Biochemist: A loop in this target carries a phenylalanine, just ahead of a helix bearing an arginine. What protein is it, and what binder do we start from?

Structural biologist: It is a Stage 0 sporulation protein A homolog from Cellulosilyticum, possibly just one domain, paired with an 88-residue minibinder. All structures and outcomes here are computed, not measured.

Biochemist: The target sequence is: MIRILLYDEEIEERRQLCKQILKYYEAYKLVVQISEFEDYVSVLDALKKENFELVVIAQDGTFSLEVVDRVRHMKPDIKLLWCSDLDFAIRSYDVQAKYFLKKPISEETLAQALKKCELTS

The starting binder is: SKEEKREKKRKRIIRFLKRLKEYVEEQGEDEEYKNIIKIIKELIKFLKNKEKIPEEFLKEFAKKFKEHGFFTPKQLKQFLEAIYEILQ

In silico complex, binder last:
């Protein structure tokens, strides 16, 4: 079972991302569990208590800089996917994200990002 | 203690503001971005020196950062609340 952390304060967007991620891995017959979070403190608590194969940060605004830096600091080797309304492509290099997606996110661009996360072997 | 928690929060906010300054510097050298960088530097100075921050300055900061989409409305509220708590 593959455990994925998904952080996005916007509930409707987060629900759609969750559905799209599940759809992607269902095609590979992989069992995936996505833990959804809408606030930063809950994300940090989850990272302390549980193991995840992938962390998806889809929080808008510049606060996501703090979020991704903290995630990388806590979990040096965790696979990180970063989605934002702002262009952080250059910054994603500093945190060794597997992929950066500038919003709006399409099914196609999400699939490309998930492919880069290499959870399907 | 209460003072230790306030100091940790102050340091975290300063660290965040420095990262934000670097991000804005990467966006280019137009006059609007230079003005935003000046505002960030001044806010860092207020926080480092433990000075009271003028209300008009915080209004300008909030306006600029909202206009450029650097904060969502919720994040702006939380950031301003964190600044107020540090000044207690």
């Amino acid at each position: 079972m593959i455990r994925i952390l998904l952080y996005d304060e916007e509930i409707e967007e987060r629900r759609q991302l969750c559905k799209q991620i599940l759809k992607y891995y269902e095609a590979y017959k992989l069992v995936v569990q996505i833990s959804e979070f809408e606030d930063y403190v809950s994300v940090l608590d989850a990272l302390k208590k549980e193991n995840f194969e992938l962390v998806v940060i889809a929080q808008d605004g510049t606060f996501s800089l703090e979020v991704v830096d903290r995630v990388r600091h806590m979990k040096p080797d965790i696979k990180l996917l970063w989605c934002s309304d702002l262009d952080f492509a250059i910054r994603s290099y500093d945190v060794q994200a597997k992929y950066f997606l500038k919003k709006p996110i399409s099914e196609e661009t999400l699939a490309q990002a998930l492919k880069k996360c290499e959870l399907t072997s | 203690s209460k003072e230790e928690k306030r100091e940790k929060k102050r340091k975290r906010i300063i660290r965040f503001l420095k990262r934000l300054k670097e991000y804005v510097e990467e966006q280019g050298e137009d006059e609007e971005y230079k003005n935003i960088i000046k505002i960030i530097k001044e806010l860092i100075k207020f926080l480092k020196n433990k000075e009271k921050i003028p209300e008009e300055f915080l209004k300008e900061f909030a306006k600029k950062f909202k206009e450029h989409g650097f904060f969502t409305p919720k994040q702006l509220k939380q950031f301003l609340e964190a600044i107020y708590e540090i000044l207690q």

Each round mutates the best binder so far, the reference. Round 1 makes R to M at position 19 and Y to F at 23, in the first helix. R19 forms salt bridges with target E66 and D69, and Y23 rests on that phenylalanine, target F88. Does this improve or worsen binding?

Structural biologist: It greatly improves predicted binding, so this becomes the reference. M19 lies against target L65 and D69, and F23 against T62, L86 and F88. This largely nonpolar surface probably suits side chains without a charge or hydroxyl to bury, though neither mutation can take sole credit.

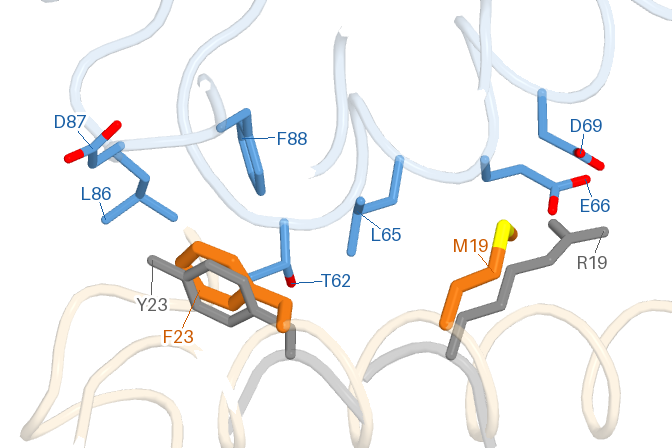
Y to F at 23 and R to M at 19 near target L65, D69, L86 and F88, with old side chains gray, new ones orange and target residues blue. Here and below, any dashes link polar atoms that lie close in one sampled model; only those that persist from model to model count as bonds in the text.

Biochemist: Round 2 makes E to D at 22 and D to S at 30. E22 pairs with target R91, while D30 has no stable contact. Harmful or helpful?

Structural biologist: Neither, the prediction suggests, and the reference stays. The shorter D22 hardly reaches R91 and S30 makes no contact, so that salt bridge seems dispensable.

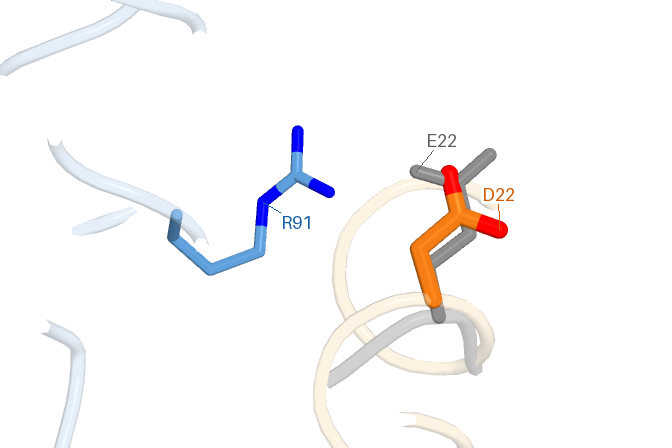
E to D at 22 beside target R91.

Biochemist: Round 3 makes L to M at 20 and E to Q at 26. L20 touches target T62; E26 touches I90 and pairs with R91. Stronger or weaker?

Structural biologist: Predicted to be comparable, so neither is kept. M20 still meets T62, and Q26 keeps I90 without the salt bridge. Binder E22 may be partner enough for R91.

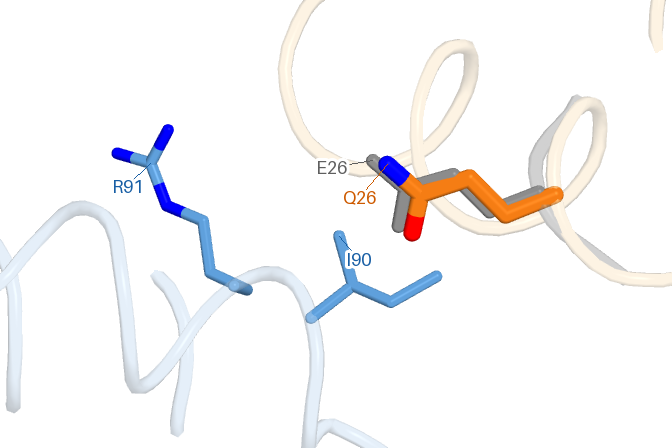
E to Q at 26 beside target I90 and R91.

Biochemist: Round 4 takes that same glutamate, E to K at 26, plus K to E at 41, away from the interface. What happens to complex formation?

Structural biologist: It is predicted to be disfavoured. K26 still touches target I90, but both E26's and E22's salt bridges to R91 are gone. E41 contacts nothing, so I suspect the positive charge beside the arginine.

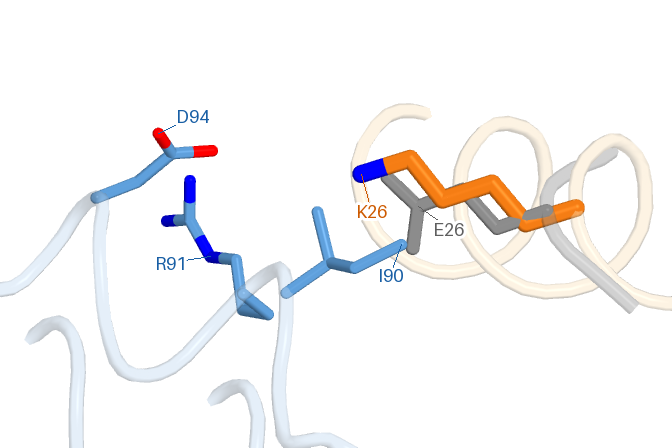
E to K at 26 near target I90, R91 and D94.

Biochemist: Round 5 pairs E to K at 26 with Q to Y at 27, where the glutamine grazes target D87. Does binding improve or worsen?

Structural biologist: It worsens sharply in the prediction, with no reliable binding position. Tyrosine's bulk may compound the charge clash, but there are no contacts to check.

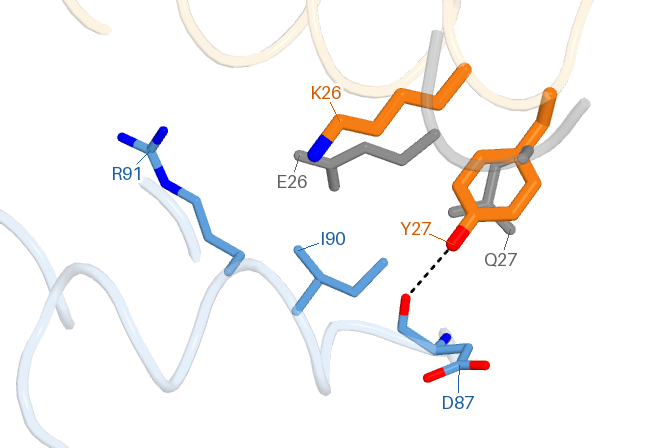
E to K at 26 and Q to Y at 27 near target D87, I90 and R91.

Biochemist: Round 6 makes R to L at 15 and F to L at 70. R15 pairs with target D69. F70, in a loop, rests on target T62 and hydrogen-bonds to it through the backbone. Harmful or helpful?

Structural biologist: Harmful, by the prediction. L70 preserves the T62 contacts, whereas L15 only brushes D69. The lost salt bridge is a plausible cause, though the smaller side chain at 70 could contribute.

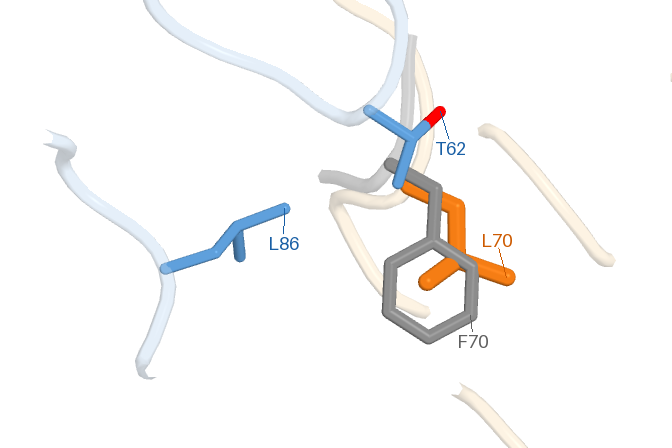
F to L at 70 near target T62 and L86.

Biochemist: Round 7 makes K to E at 9, which has no stable contact, and E to D at 22, the partner of target R91. Stronger or weaker?

Structural biologist: Stronger, as modelled, and both carry forward. E9 makes no steady contact and D22 hardly meets R91. Elsewhere, binder M19 gains target E66, and binder R12 no longer sits close to the like-charged target R70. Relieved repulsion may help, but the contacts don't settle it.

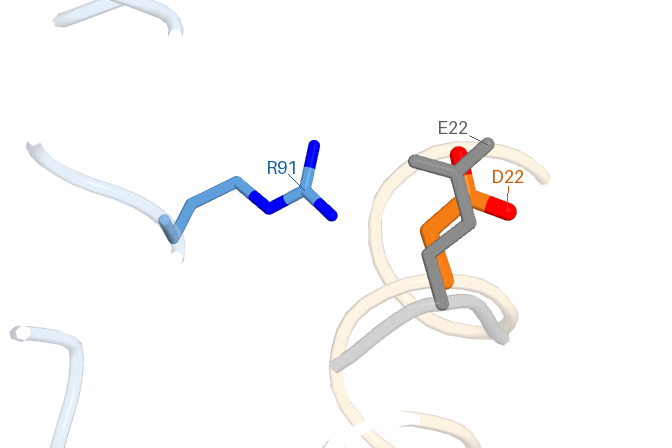
E to D at 22 beside target R91.

Biochemist: Round 8 makes N to K at 49, off the interface, and Q to L at 78, in the fourth helix, where the glutamine touches target F63. What do you expect for complex formation?

Structural biologist: It is predicted to be favoured, giving a new reference. The binder shifts, and L78 settles on target Y40 and V41, a natural hydrophobic match, while K49 touches nothing. Binder E9 now pairs with target R70, and R12 with D69, although R12 is near R70 again. The leucine is the likelier cause, but is never tried alone.

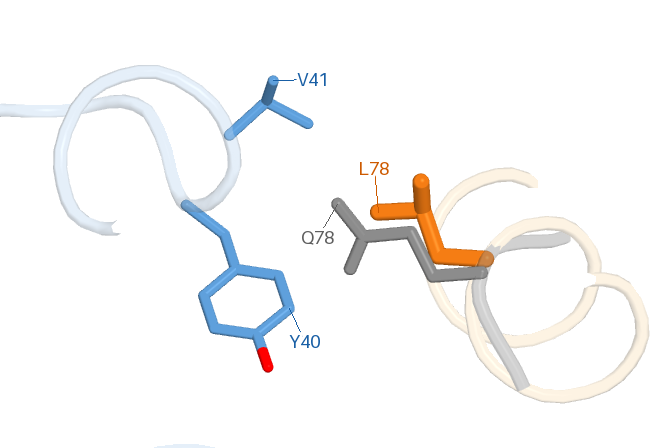
Q to L at 78 near target Y40 and V41, with the old binder laid onto the new pose.

Biochemist: Round 9 makes R to N at 15 and F to N at 16. R15 pairs with target D69 and hydrogen-bonds to the D94 backbone; F16 covers L65 and E66. Does binding improve or worsen?

Structural biologist: Predicted binding is far worse, and no convincing complex emerges. Short, neutral, polar asparagine presumably replaces neither the arginine's charge and reach nor the ring's nonpolar surface.

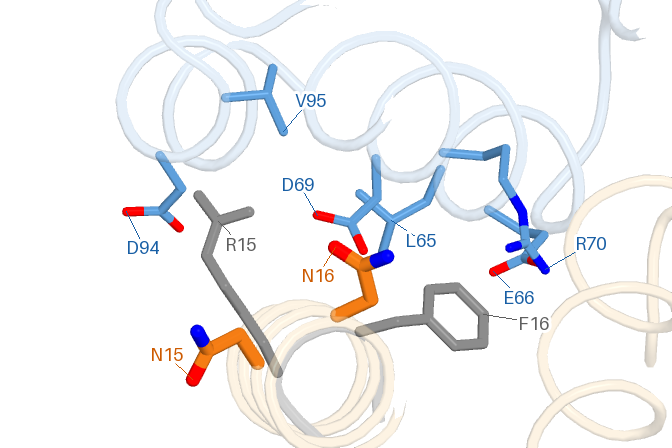
F to N at 16 and R to N at 15 near target L65, E66, D69 and D94, with the variant laid onto the earlier pose.

Biochemist: Round 10 makes E to Q at 26, the partner of target R91, and Q to S at 75, which lies against target F63. Harmful or helpful?

Structural biologist: Very harmful, according to the model. S75 still touches F63, but Q26 loses contact, and binder M19 leaves target D94 and V95. Q26 was tolerated in round 3, when E22 could reach R91, so it may cost more now. The serine could also be responsible.

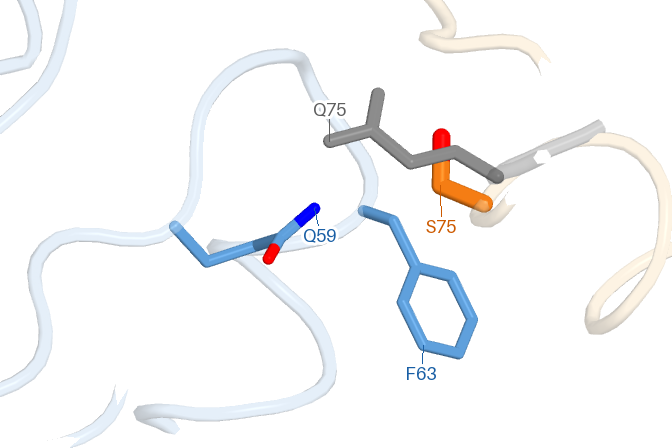
Q to S at 75 near target Q59 and F63, with the old binder laid onto the new pose.

Biochemist: Round 11 combines Q to S at 75 with Y to I at 33, a second-helix residue without target contacts. Stronger or weaker?

Structural biologist: Much weaker, in the prediction. S75 keeps target F63 and I33 touches nothing, but the binder moves, pulling M19 off target R91 and D94. Two large losses now share S75, suggesting glutamine's length matters, though I33 might disturb the binder's own fold.

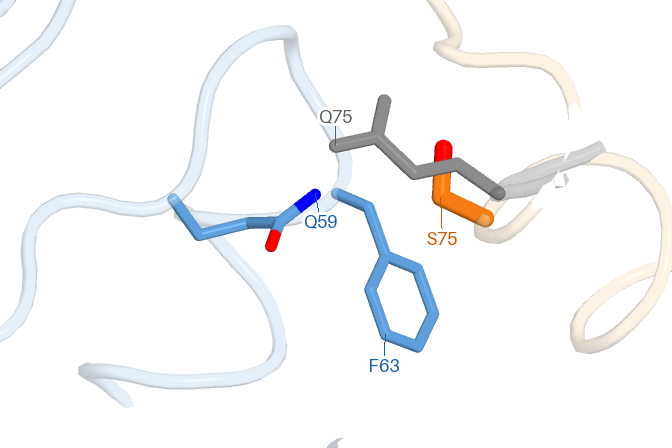
Q to S at 75 beside target Q59 and F63, with the old binder laid onto the new pose.

Biochemist: Round 12 makes F to M at 23 and E to K at 26. F23 rests on target L86 and F88, and E26 pairs with R91. What happens to complex formation?

Structural biologist: It is predicted to be strongly disfavoured, with no dependable pose. Lysine probably repels R91 again, and flexible methionine may fit F88 less well than a flat ring.

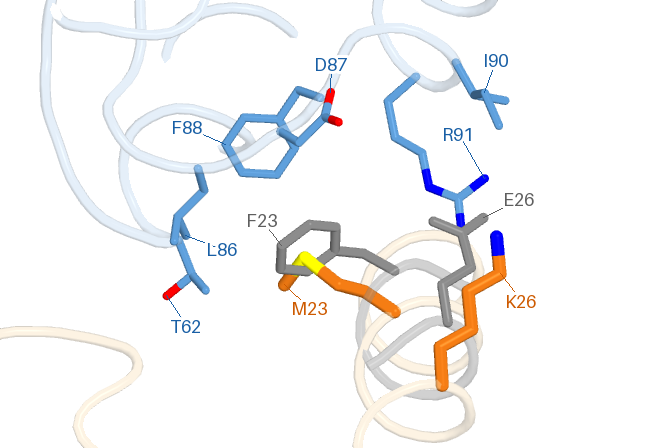
F to M at 23 and E to K at 26 near target L86, F88 and R91.

Biochemist: Round 13 makes M to Y at 19 and L to T at 20. Both touch target L65, and M19 also spans D69, R91, D94 and V95. Does binding improve or worsen?

Structural biologist: It worsens greatly, as computed. Y19 hydrogen-bonds to target D69 and T20 to T62, but the binder shifts and its E9 and R12 lose their salt bridges. Y19 also misses R91, D94 and V95. The new hydrogen bonds apparently cannot repay the lost fit.

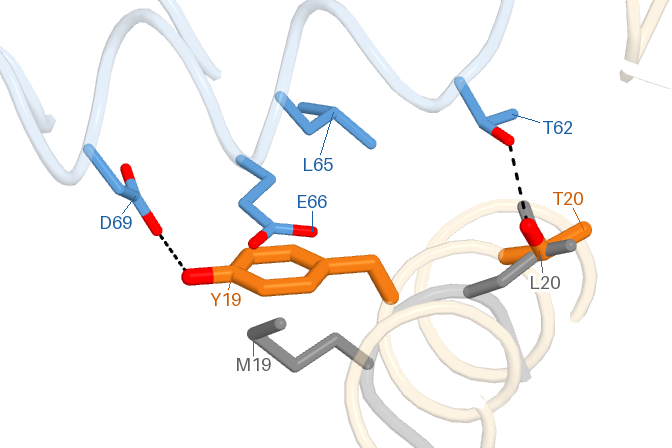
M to Y at 19 and L to T at 20 near target T62, L65 and D69, with the old binder laid onto the new pose.

Biochemist: Round 14 makes R to L at 12 and F to H at 16. R12 pairs with target E66 and D69 and lies along R70 and H73; F16 covers L65 and E66. Harmful or helpful?

Structural biologist: Very harmful, the prediction says. The pose moves, L12 loses the target, and H16 only skims T62, F63 and E66. Leucine cannot pair with acids, and histidine is probably too polar for L65.

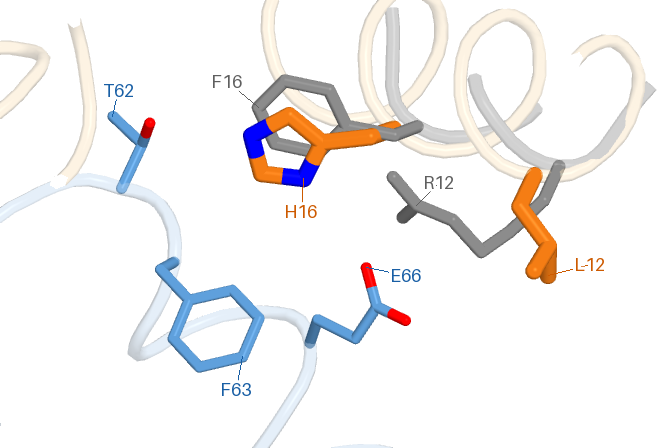
R to L at 12 and F to H at 16 near target T62, F63 and E66, with the old binder laid onto the new pose.

Biochemist: Round 15 makes F to K at 16, over target L65 and E66, and F to W at 23, over L86 and F88. Stronger or weaker?

Structural biologist: Predicted to be far weaker, without a trustworthy placement. Lysine may cover L65 poorly despite the nearby acids, and tryptophan may be too bulky.

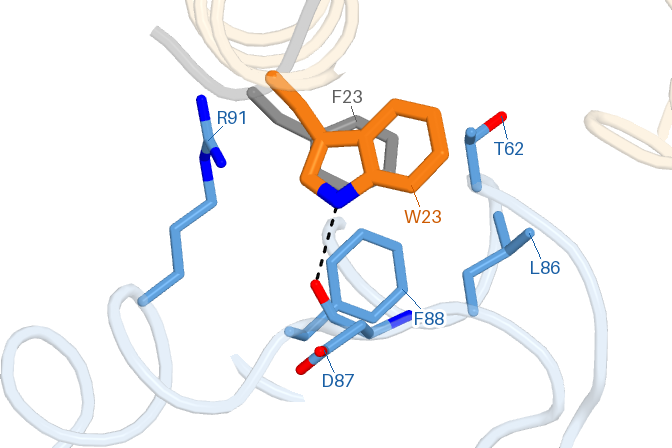
F to W at 23 near target T62, L86 and F88.

Biochemist: Round 16 makes F to T at 16, again over target L65 and E66, and F to L at 70, on target T62. What do you expect for complex formation?

Structural biologist: It is predicted to be disfavoured. T16 hydrogen-bonds to target D69 but gives up L65. L70 retains a backbone hydrogen bond to T62 without packing there, and binder L78 leaves target Y40 and V41. Lost nonpolar contact likely outweighs the added bond.

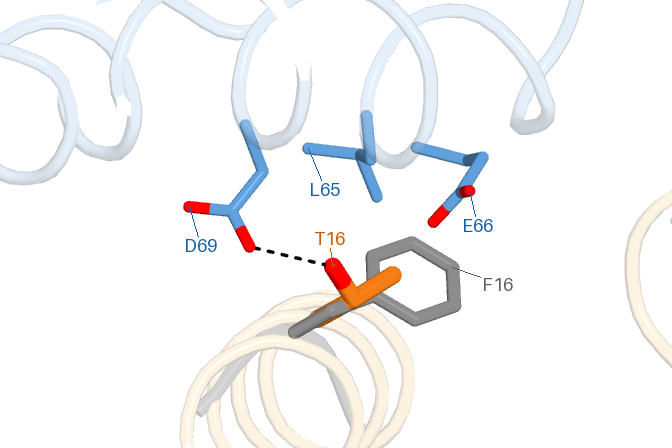
F to T at 16 near target L65, E66 and D69.

Biochemist: Round 17 makes F to L at 23, over target L86 and F88, and F to H at 70, on T62. Does binding improve or worsen?

Structural biologist: Predicted binding falls steeply, and the binder finds no clear position. Leucine may underfill the space by F88, and histidine may be too polar, but I can't separate them.

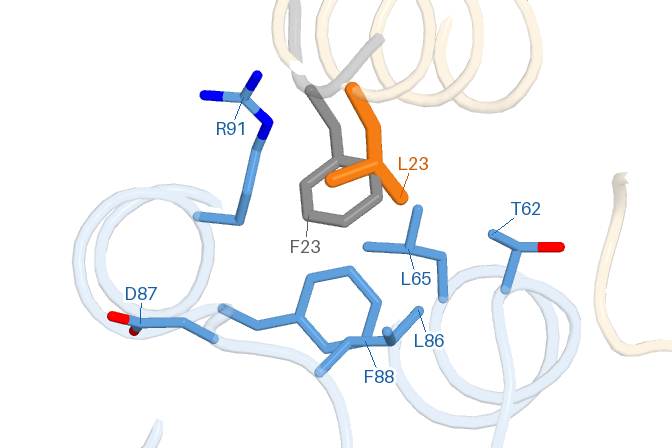
F to L at 23 near target T62, L86 and F88.

Biochemist: Round 18 makes F to Y at 16, over target L65 and E66, and E to P at 26, opposite R91. Harmful or helpful?

Structural biologist: Severely harmful, as modelled, with no credible pose. Proline removes the acid and probably distorts the helix, so this says little about tyrosine alone.

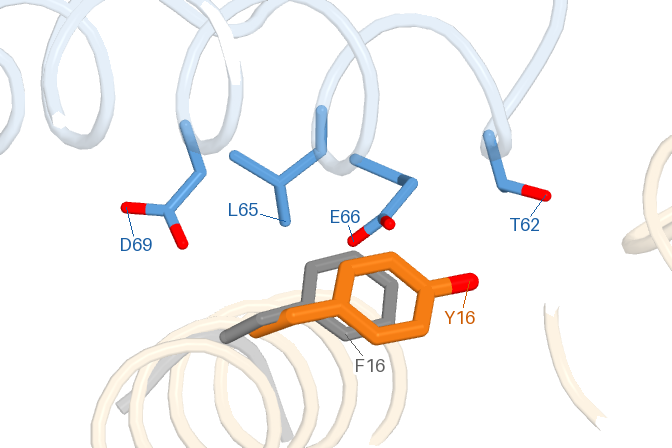
F to Y at 16 near target L65, E66 and D69, with the variant laid onto the earlier pose.

Biochemist: Which design comes out best?

Structural biologist: The round 8 design, which also carries the mutations of rounds 1 and 7. It is predicted to bind far better than the start, with a confidently modelled interface.

Its sequence is: SKEEKREKERKRIIRFLKMLKDFVEEQGEDEEYKNIIKIIKELIKFLKKKEKIPEEFLKEFAKKFKEHGFFTPKQLKLFLEAIYEILQ

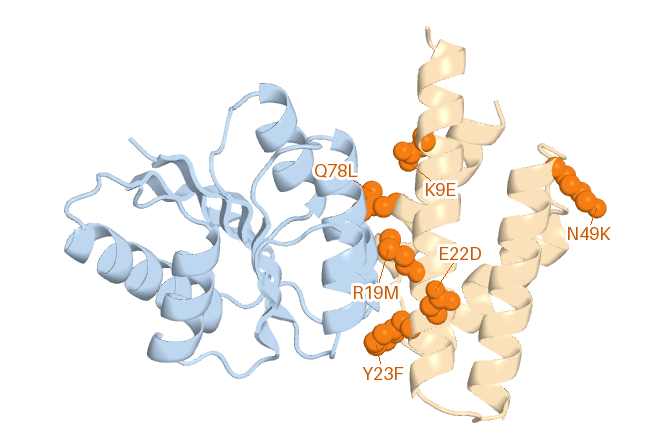
The final complex, with the target pale blue, the binder pale orange and side chains differing from the start as orange spheres.

Biochemist: So what does this target want from a binder?

Structural biologist: The predictions favour a nonpolar stripe along the binder's first helix: F16 and L20 on target L65, flexible M19 reaching from L65 to V95, and F23 on L86 and F88. Complementary charges flank it, with arginines at 12 and 15 for the target's E66 and D69 patch, and glutamates at 9 and 26 for target R70 and R91.

Beyond that helix, they favour F70 on target T62, F71 and Q75 on F63, K74 paired with D39, and a hydrophobic L78 on Y40 and V41.

They argue against lysine or proline at 26, serine at 75, losing either arginine, replacing the phenylalanines at 16, 23 or 70, and trading nonpolar fit for hydrogen bonds. Since the mutations all come in pairs, these preferences remain inferences.